# Tuning a minibinder against a cyanobacterial metal-responsive regulator

The starting design is a 94-residue minibinder that lays its first and third helices against a heavy metal-responsive transcriptional regulator from Cyanophyceae.

Target: MLLVGEVCKQLNINSQTIYYYERIGLIPSLQRNQSGYRIFDSEDIKILKFILKVKSLGLTLEEIKQLLELKQGRSLTCQAVYNHLKQKIDTINKKINQLESIKQELIPLLQECQTKIDTTNPNHQCEVL

Starting binder: GSAEYKRLMNEPFDELMAKAMEGLEVSPELIRRLARGFVAGQRRAARLRRNPRSEADRMELFDLEEALDIMESAAQKQGVDLEAAARRVAHELQ

A model of the two together, with the target as the first chain:
């Protein structure tokens, strides 16, 4: 059984994150000791570690809720995890391609601007954009 | 009633936490809402301290003091001095 302060130190998170996760139902209502302080049992810590792991992989809180529902219903199979991770990787690849495309459009504009710096009056307004 | 101060605190707190997790800036409007909720909570806490009659009242005060500390800490991480903001809006909650 750990207090919130001990959990925050071990997992390198702040107490407002734990408070928020409890408020929105991402973790269950925590047990309290006789003094009224929240305490974590081993199952609470496992749930929190799972949340932090998948959050670090770029999943949204809504996506994390969906995975937790599957886990609680014992439907979080390797196939289900594979499908979620594959979809996330595909989304990331689309963003990488979009950023690469933007970069390729910027390069010729940068080169045009550089040429005008070298050959024009520095007081002229730039018309490259 | 006694549930209104919780709504005034929780709604802007939830928005603050969502924006912080996305790396978004805190708007002046959100700061004002945080401050109003903070003042409402402080006033409820003061009332509970003066007359703590039941175990439920003691538990309410304990939770409320924690929530106020949590709100202030969350605001501070976003560069907001919540005590100062609360003083500016305190008269609005007469």
């Amino acid at each position: 059984m750990l207090l919130v302060g001990e959990v925050c130190k071990q997992l390198n998170i702040n107490s407002q994150t734990i408070y928020y996760y409890e408020r929105i139902g991402l973790i269950p209502s925590l047990q309290r000791n006789q003094s009224g302080y929240r305490i974590f049992d081993s199952e609470d810590i496992k749930i929190l570690k799972f949340i932090l792991k998948v959050k670090s992989l770029g999943l949204t809180l809504e996506e994390i809720k969906q995975l937790l529902e599957l886990k609680q219903g014992r439907s979080l199979t390797c196939q289900a995890v594979y499908n979620h991770l594959k979809q996330k990787i595909d989304t990331i690849n689309k963003k990488i391609n979009q950023l690469e495309s933007i970069k390729q459009e910027l390069i010729p504009l940068l080169q045009e601007c550089q040429t005008k710096i070298d050959t024009t009056n520095p007081n002229h307004q730039c018309e490259v954009l | 009633g006694s549930a209104e101060y919780k709504r005034l605190m929780n709604e802007p707190f939830d928005e603050l936490m969502a924006k912080a997790m996305e790396g978004l800036e805190v708007s002046p409007e959100l700061i004002r809402r945080l401050a109003r909720g903070f003042v409402a909570g402080q006033r409820r806490a003061a009332r509970l301290r003066r007359n703590p009659r039941s175990e439920a009242d003691r538990m309410e005060l304990f939770d409320l003091e924690e929530a106020l500390d949590i709100m202030e800490s969350a605001a501070q991480k976003q560069g907001v001095d919540l005590e100062a903001a609360a003083r500016r809006v305190a008269h609005e909650l007469q």

On binder helix 1, Phe13, Met17 and Met21 cover the target's Tyr19, Tyr20 and Tyr21, while Asp14 pairs with target Arg23. Helix 3 runs from the target's Arg32 to Arg38 loop across to its Asn14 and Gln16. Nothing here is measured; all structures and outcomes are computed predictions. Each design mutates the current lead, initially this starting binder.

## Design 1: E66G and S73F

Binder Glu66 forms a salt bridge with target Arg38, and Ser73 grazes target Gln16. Under these mutations, predicted binding is far worse, and no reliable pose emerges. Glycine may loosen helix 3, or phenylalanine may crowd the target.

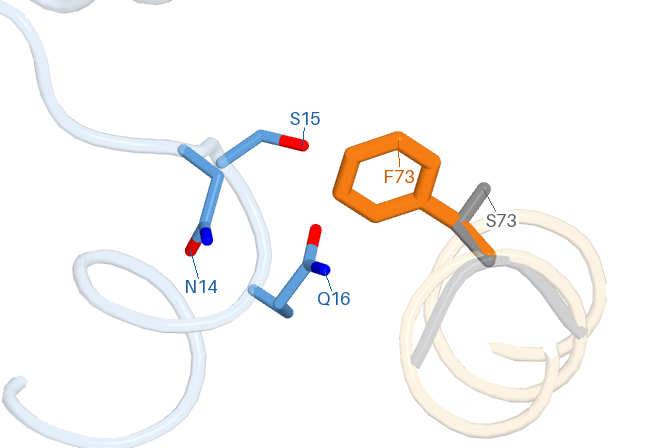
S73F laid onto the earlier pose, with the old side chain gray, the new one orange, and target Asn14, Ser15 and Gln16 blue. Here and below, any dashes link polar atoms that lie close in one sampled model; the text goes by what most predictions agree on, which may be fewer bonds.

## Design 2: M17I and A74Y

Binder Met17 rests on target Gln16 and Tyr20, and Ala74 on the same glutamine. Carrying this pair, the binder is predicted to be much weaker than the current lead. Its placement becomes uncertain, perhaps because branched isoleucine or bulky tyrosine fits poorly around that glutamine.

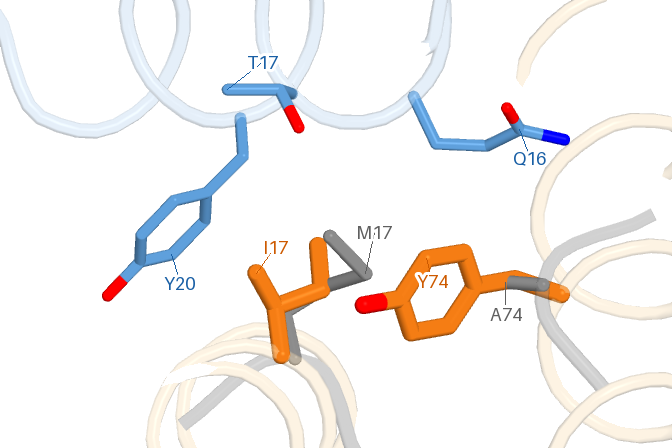
M17I and A74Y beside target Gln16, Thr17 and Tyr20.

## Design 3: M21F and I70M

Binder Met21 touches target Tyr20 and Tyr21, while Ile70 covers target Ser15, Gln16 and Tyr19. With both replaced, the design is expected to bind more readily and becomes the current lead.

Phe21 reaches target Tyr21, Lys55, Thr60 and Leu61, while Met70 keeps isoleucine's partners. Binder Glu66 also settles against target Tyr19. The new ring plausibly fills a largely hydrophobic patch better, though either mutation could supply the gain.

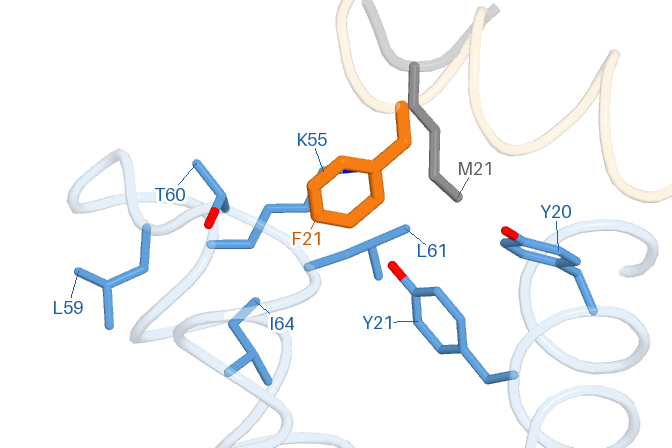
M21F among target Tyr21, Lys55, Thr60 and Leu61.

## Design 4: A18F and M70I

Binder Ala18 only brushes target Tyr20; Met70 lies on target Ser15, Gln16 and Tyr19. As far as predicted binding goes, the pair is detrimental. Phe18 finds target Leu61, but Ile70 misses target Ser15, and binder Glu66 leaves target Tyr19. That suggests methionine helps at 70, although the added ring could also be responsible.

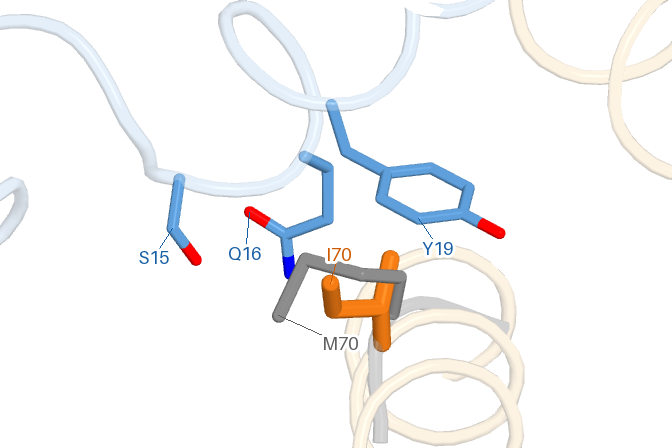
M70I against target Ser15, Gln16 and Tyr19.

## Design 5: K19A and K77Q

Binder Lys19 has no lasting target contact, and Lys77 now just skims target Asn14 and Gln16. Under these mutations, modelled binding is better, so both join the current lead. Ala19 stays out of contact, while Gln77 hydrogen-bonds to target Gln16. Amides can both donate and accept hydrogen bonds, making this a plausible source of the gain, but K19A may contribute.

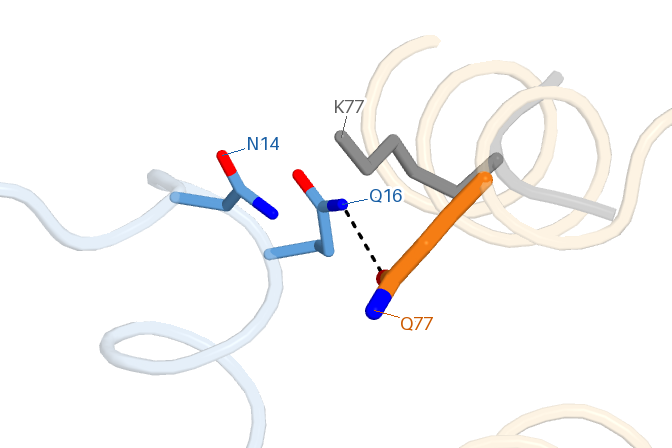
K77Q near target Asn14 and Gln16.

## Design 6: F62T and E66W

Binder Phe62 leans on target Gly36 and Tyr37; Glu66 touches target Tyr19 and pairs with target Arg38. Carrying both mutations, the binder is predicted to be about as strong as the current lead, which stays.

Thr62 loses contact, while Trp66 lies against target Tyr19 and Arg38. The broad indole may offset the lost ring and salt bridge, or those contacts may matter little.

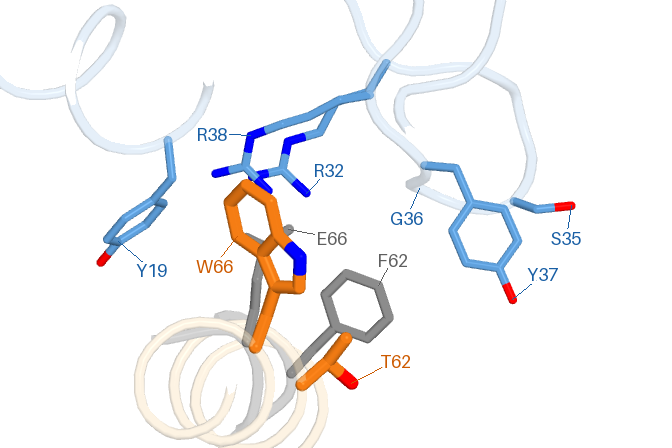
E66W and F62T with target Tyr19, Gly36, Tyr37 and Arg38.

## Design 7: F13Y and F62Y

Binder Phe13 nestles among target Tyr19, Tyr20 and Arg23, and Phe62 meets target Gly36 and Tyr37. With a hydroxyl on each ring, the design is expected to bind far less readily.

Tyr13 hydrogen-bonds to the backbone of target Gln16 but loses the arginine, and Tyr62 retains only target Tyr37. The new bond may not repay the cost of burying a polar group.

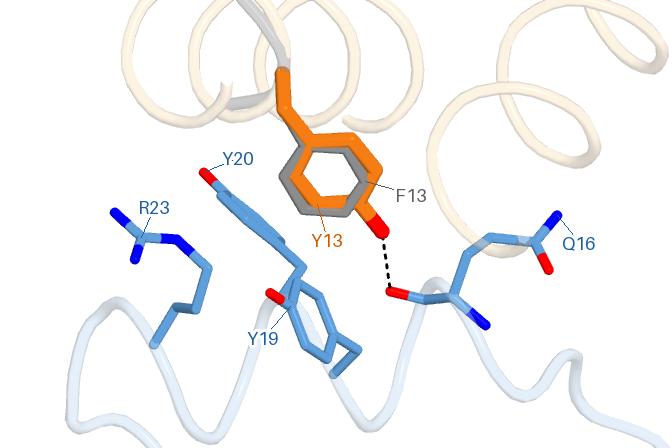
F13Y among target Gln16, Tyr19, Tyr20 and Arg23.

## Design 8: F13Y and A74Y

Binder Phe13 contacts target Tyr19, Tyr20 and Arg23, while Ala74 now scarcely reaches target Gln16. For computed binding, the combination is strongly detrimental, leaving no dependable pose. Each mutation has already appeared in a much poorer design, so both are suspect.

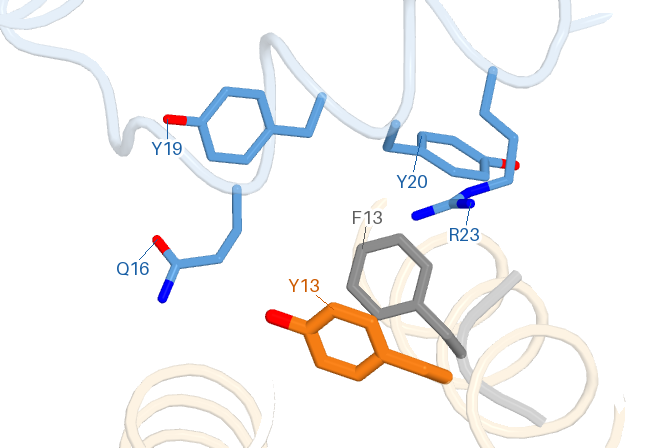
F13Y with target Gln16, Tyr19, Tyr20 and Arg23.

## Design 9: A18K and M59R

Binder Ala18 lightly touches target Tyr20 and Leu61, and Met59 by now has no consistent partner. Under these mutations, predicted binding is better, and this becomes the current lead.

Lys18 only grazes target Tyr20, and Arg59 makes no lasting contact. Elsewhere, binder Ser73 gains a backbone hydrogen bond with target Gln16, while binder Asp63 loses its salt bridge to target Arg32. The new side chains' contacts don't explain the improvement.

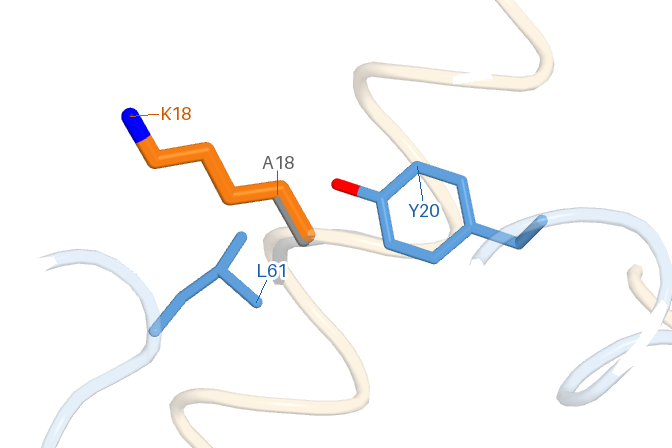
A18K near target Tyr20 and Leu61.

## Design 10: D14F and M17L

Binder Asp14 touches target Tyr20 and pairs with target Arg23; Met17 spans target Gln16, Thr17 and Tyr20. Carrying these mutations, the binder is modelled as far weaker than the current lead.

Phe14 meets target Tyr20, Arg23 and Ile24, and Leu17 trades target Thr17 for Tyr19. The salt bridge disappears, and binder Phe13 loses target Tyr20 and Arg23. Extra hydrophobic surface apparently cannot replace that arrangement.

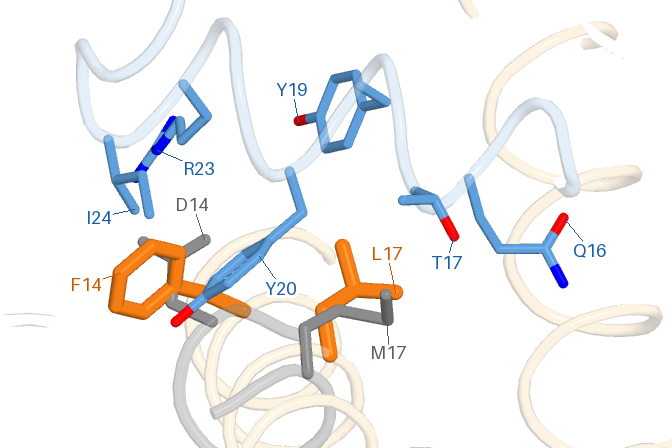
M17L and D14F along target Gln16, Tyr19, Tyr20, Arg23 and Ile24.

## Design 11: F13Y and Q77H

Binder Phe13 sits against target Tyr19, Tyr20 and Arg23, and Gln77 hydrogen-bonds to target Gln16. So mutated, the design is expected to bind much less readily. It has no trustworthy pose to inspect, but the result adds to the suspicion that position 13 dislikes a hydroxyl.

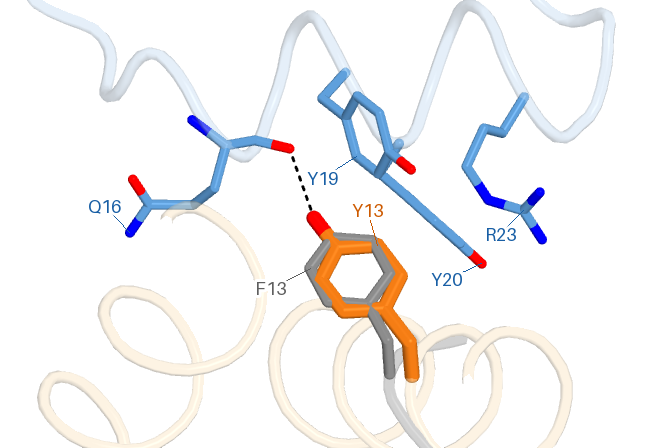
F13Y beside target Gln16, Tyr19, Tyr20 and Arg23.

## Design 12: F13Y and M17A

Binder Phe13 and Met17 together cover target Gln16, Thr17, Tyr19, Tyr20 and Arg23. As far as modelled binding goes, this pair is highly detrimental. Tyr13 keeps only target Arg23, Ala17 sits by target Tyr20 and Arg23, and binder Phe21 loses target Thr60 and Ile64. Helix 1 seems to slip when its central packing changes.

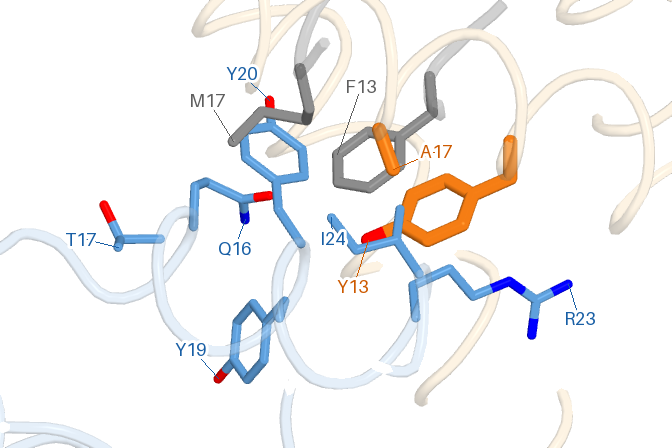
F13Y and M17A with target Gln16, Tyr19, Tyr20 and Arg23.

## Design 13: F21Q and A74N

Binder Phe21 contacts target Tyr21, Lys55, Thr60, Leu61 and Ile64, while Ala74 brushes target Gln16. Under these mutations, computed binding is far worse, with no convincing placement. Polar glutamine probably suits the ring's patch poorly, though asparagine may also hurt, being larger than alanine and less comfortable in a helix.

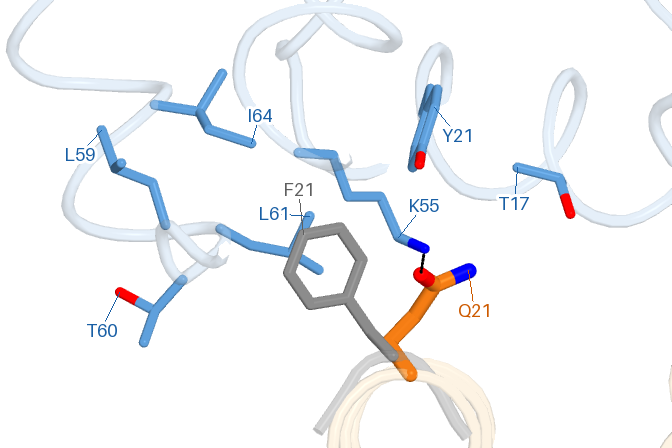
F21Q among target Tyr21, Lys55, Thr60, Leu61 and Ile64.

## Design 14: A74L and Q77H

Both binder residues face target Gln16: Ala74 grazes it and Gln77 hydrogen-bonds to it. Carrying the pair, the binder is predicted to be much weaker than the current lead.

Leu74 still hardly touches the glutamine, and His77 has no stable partner. Binder Phe13 and Asp14 also lose target Tyr20, suggesting that changes on helix 3 can shift the whole binder.

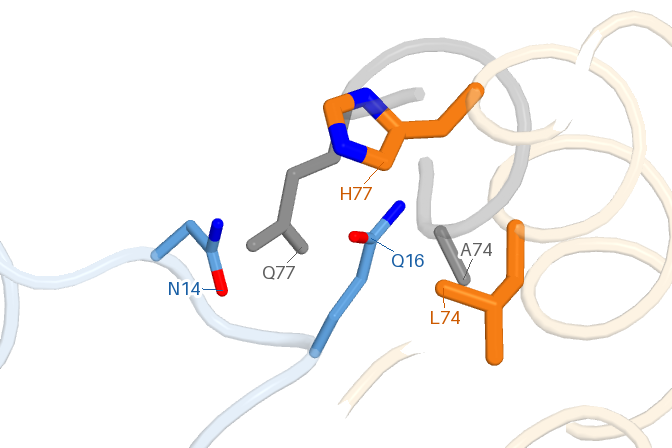
Q77H and A74L near target Asn14 and Gln16.

## Design 15: M17L and Q77N

Binder Met17 lies across target Gln16, Thr17 and Tyr20, and Gln77 bonds to that same glutamine. With these mutations, the design is expected to bind far less readily.

Leu17 moves to target Tyr20, Arg23 and Ile24, and Asn77 makes only glancing contacts, without the hydrogen bond. Both replacements keep similar chemistry but are shorter, so reach may be what is missing.

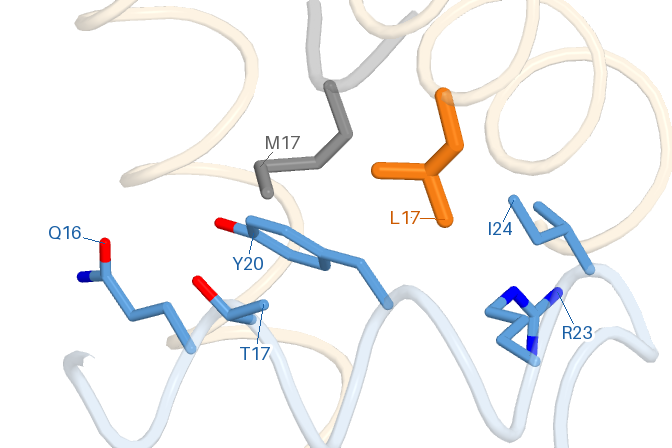
M17L along target Gln16, Thr17, Tyr20, Arg23 and Ile24.

## Design 16: D14Y and F21H

Binder Asp14 engages target Tyr20 and Arg23, and Phe21 fills the patch around target Tyr21 and Leu61. For predicted binding, the mutations are severely detrimental.

Tyr14 swaps the salt bridge for a hydrogen bond to target Arg23. His21 bonds to the backbone of target Leu61 but loses the target's Tyr21, Thr60 and Ile64. These bonds seem poor substitutes for charge pairing and nonpolar packing.

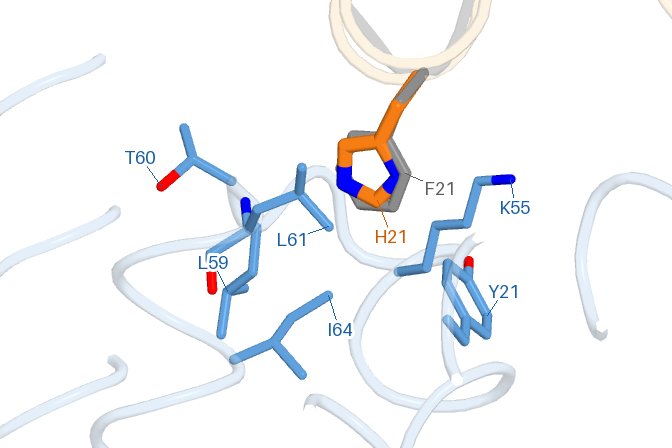
F21H beside target Tyr21, Lys55, Leu61 and Ile64.

## Design 17: F62Y and M70F

Binder Phe62 rests on target Gly36 and Tyr37, and Met70 on target Ser15, Gln16 and Tyr19. Under this pair, modelled binding is much worse.

Tyr62 only skims the loop. Phe70 keeps methionine's partners, but binder Glu66 loses target Tyr19 and binder Ser73 loses target Gln16. The rigid ring may prop helix 3 away, though F62Y could share the blame.

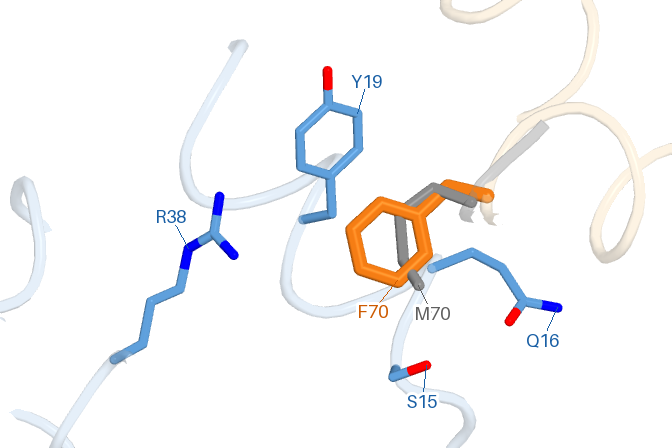
M70F with target Ser15, Gln16, Tyr19 and Arg38.

## Design 18: D14N and F62G

Binder Asp14 contacts target Tyr20 and Arg23, and Phe62 covers target Gly36 and Tyr37. Carrying both mutations, the binder is predicted to be far weaker than the current lead and cannot be placed reliably. Asparagine removes the charge facing the arginine, and glycine may destabilize helix 3; either could account for the loss.

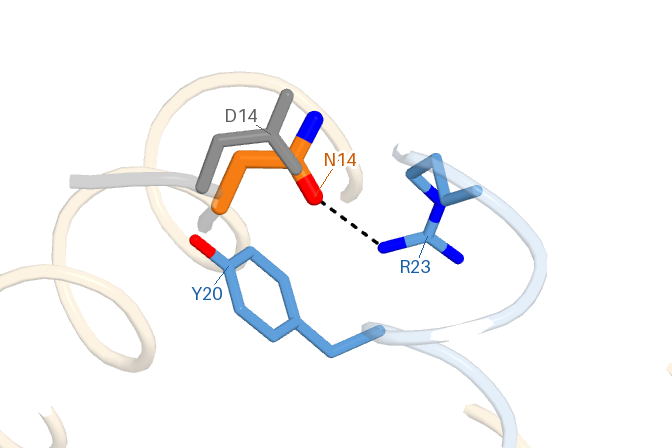
D14N beside target Tyr20 and Arg23.

## What this target wants

The best overall is design 9, which carries A18K, K19A, M21F, M59R, I70M and K77Q. It is predicted to bind far better than the start, with a confidently modelled interface.

Final binder: GSAEYKRLMNEPFDELMKAAFEGLEVSPELIRRLARGFVAGQRRAARLRRNPRSEADRRELFDLEEALDMMESAAQQQGVDLEAAARRVAHELQ

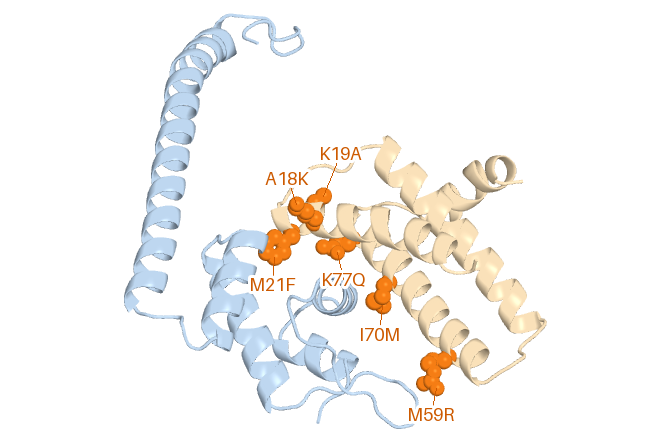
The final complex, with the target pale blue, the binder pale orange and side chains that differ from the start as orange spheres.

Since mutations come in pairs, preferences at single positions are inferences. On binder helix 1, the predictions favor Phe13 and flexible Met17 around target Tyr20, negatively charged Asp14 opposite target Arg23, and a nonpolar ring at 21 against target Tyr21, Leu61 and Ile64.

On helix 3, they favor pliable Met70, small residues at 73 and 74, and the long amide of Gln77, all around target Gln16. Binder Phe62 and Glu66 meet the target's loop, though threonine and tryptophan together do about as well there. Binder Lys18, Ala19 and Arg59 accompany gains without a clear interface role.

The predictions argue against tyrosine at binder positions 13 or 62, losing the charge at 14, shorter or branched residues at 17, polar residues at 21, bulk at 73 or 74, histidine or asparagine at 77, and glycine at 62 or 66.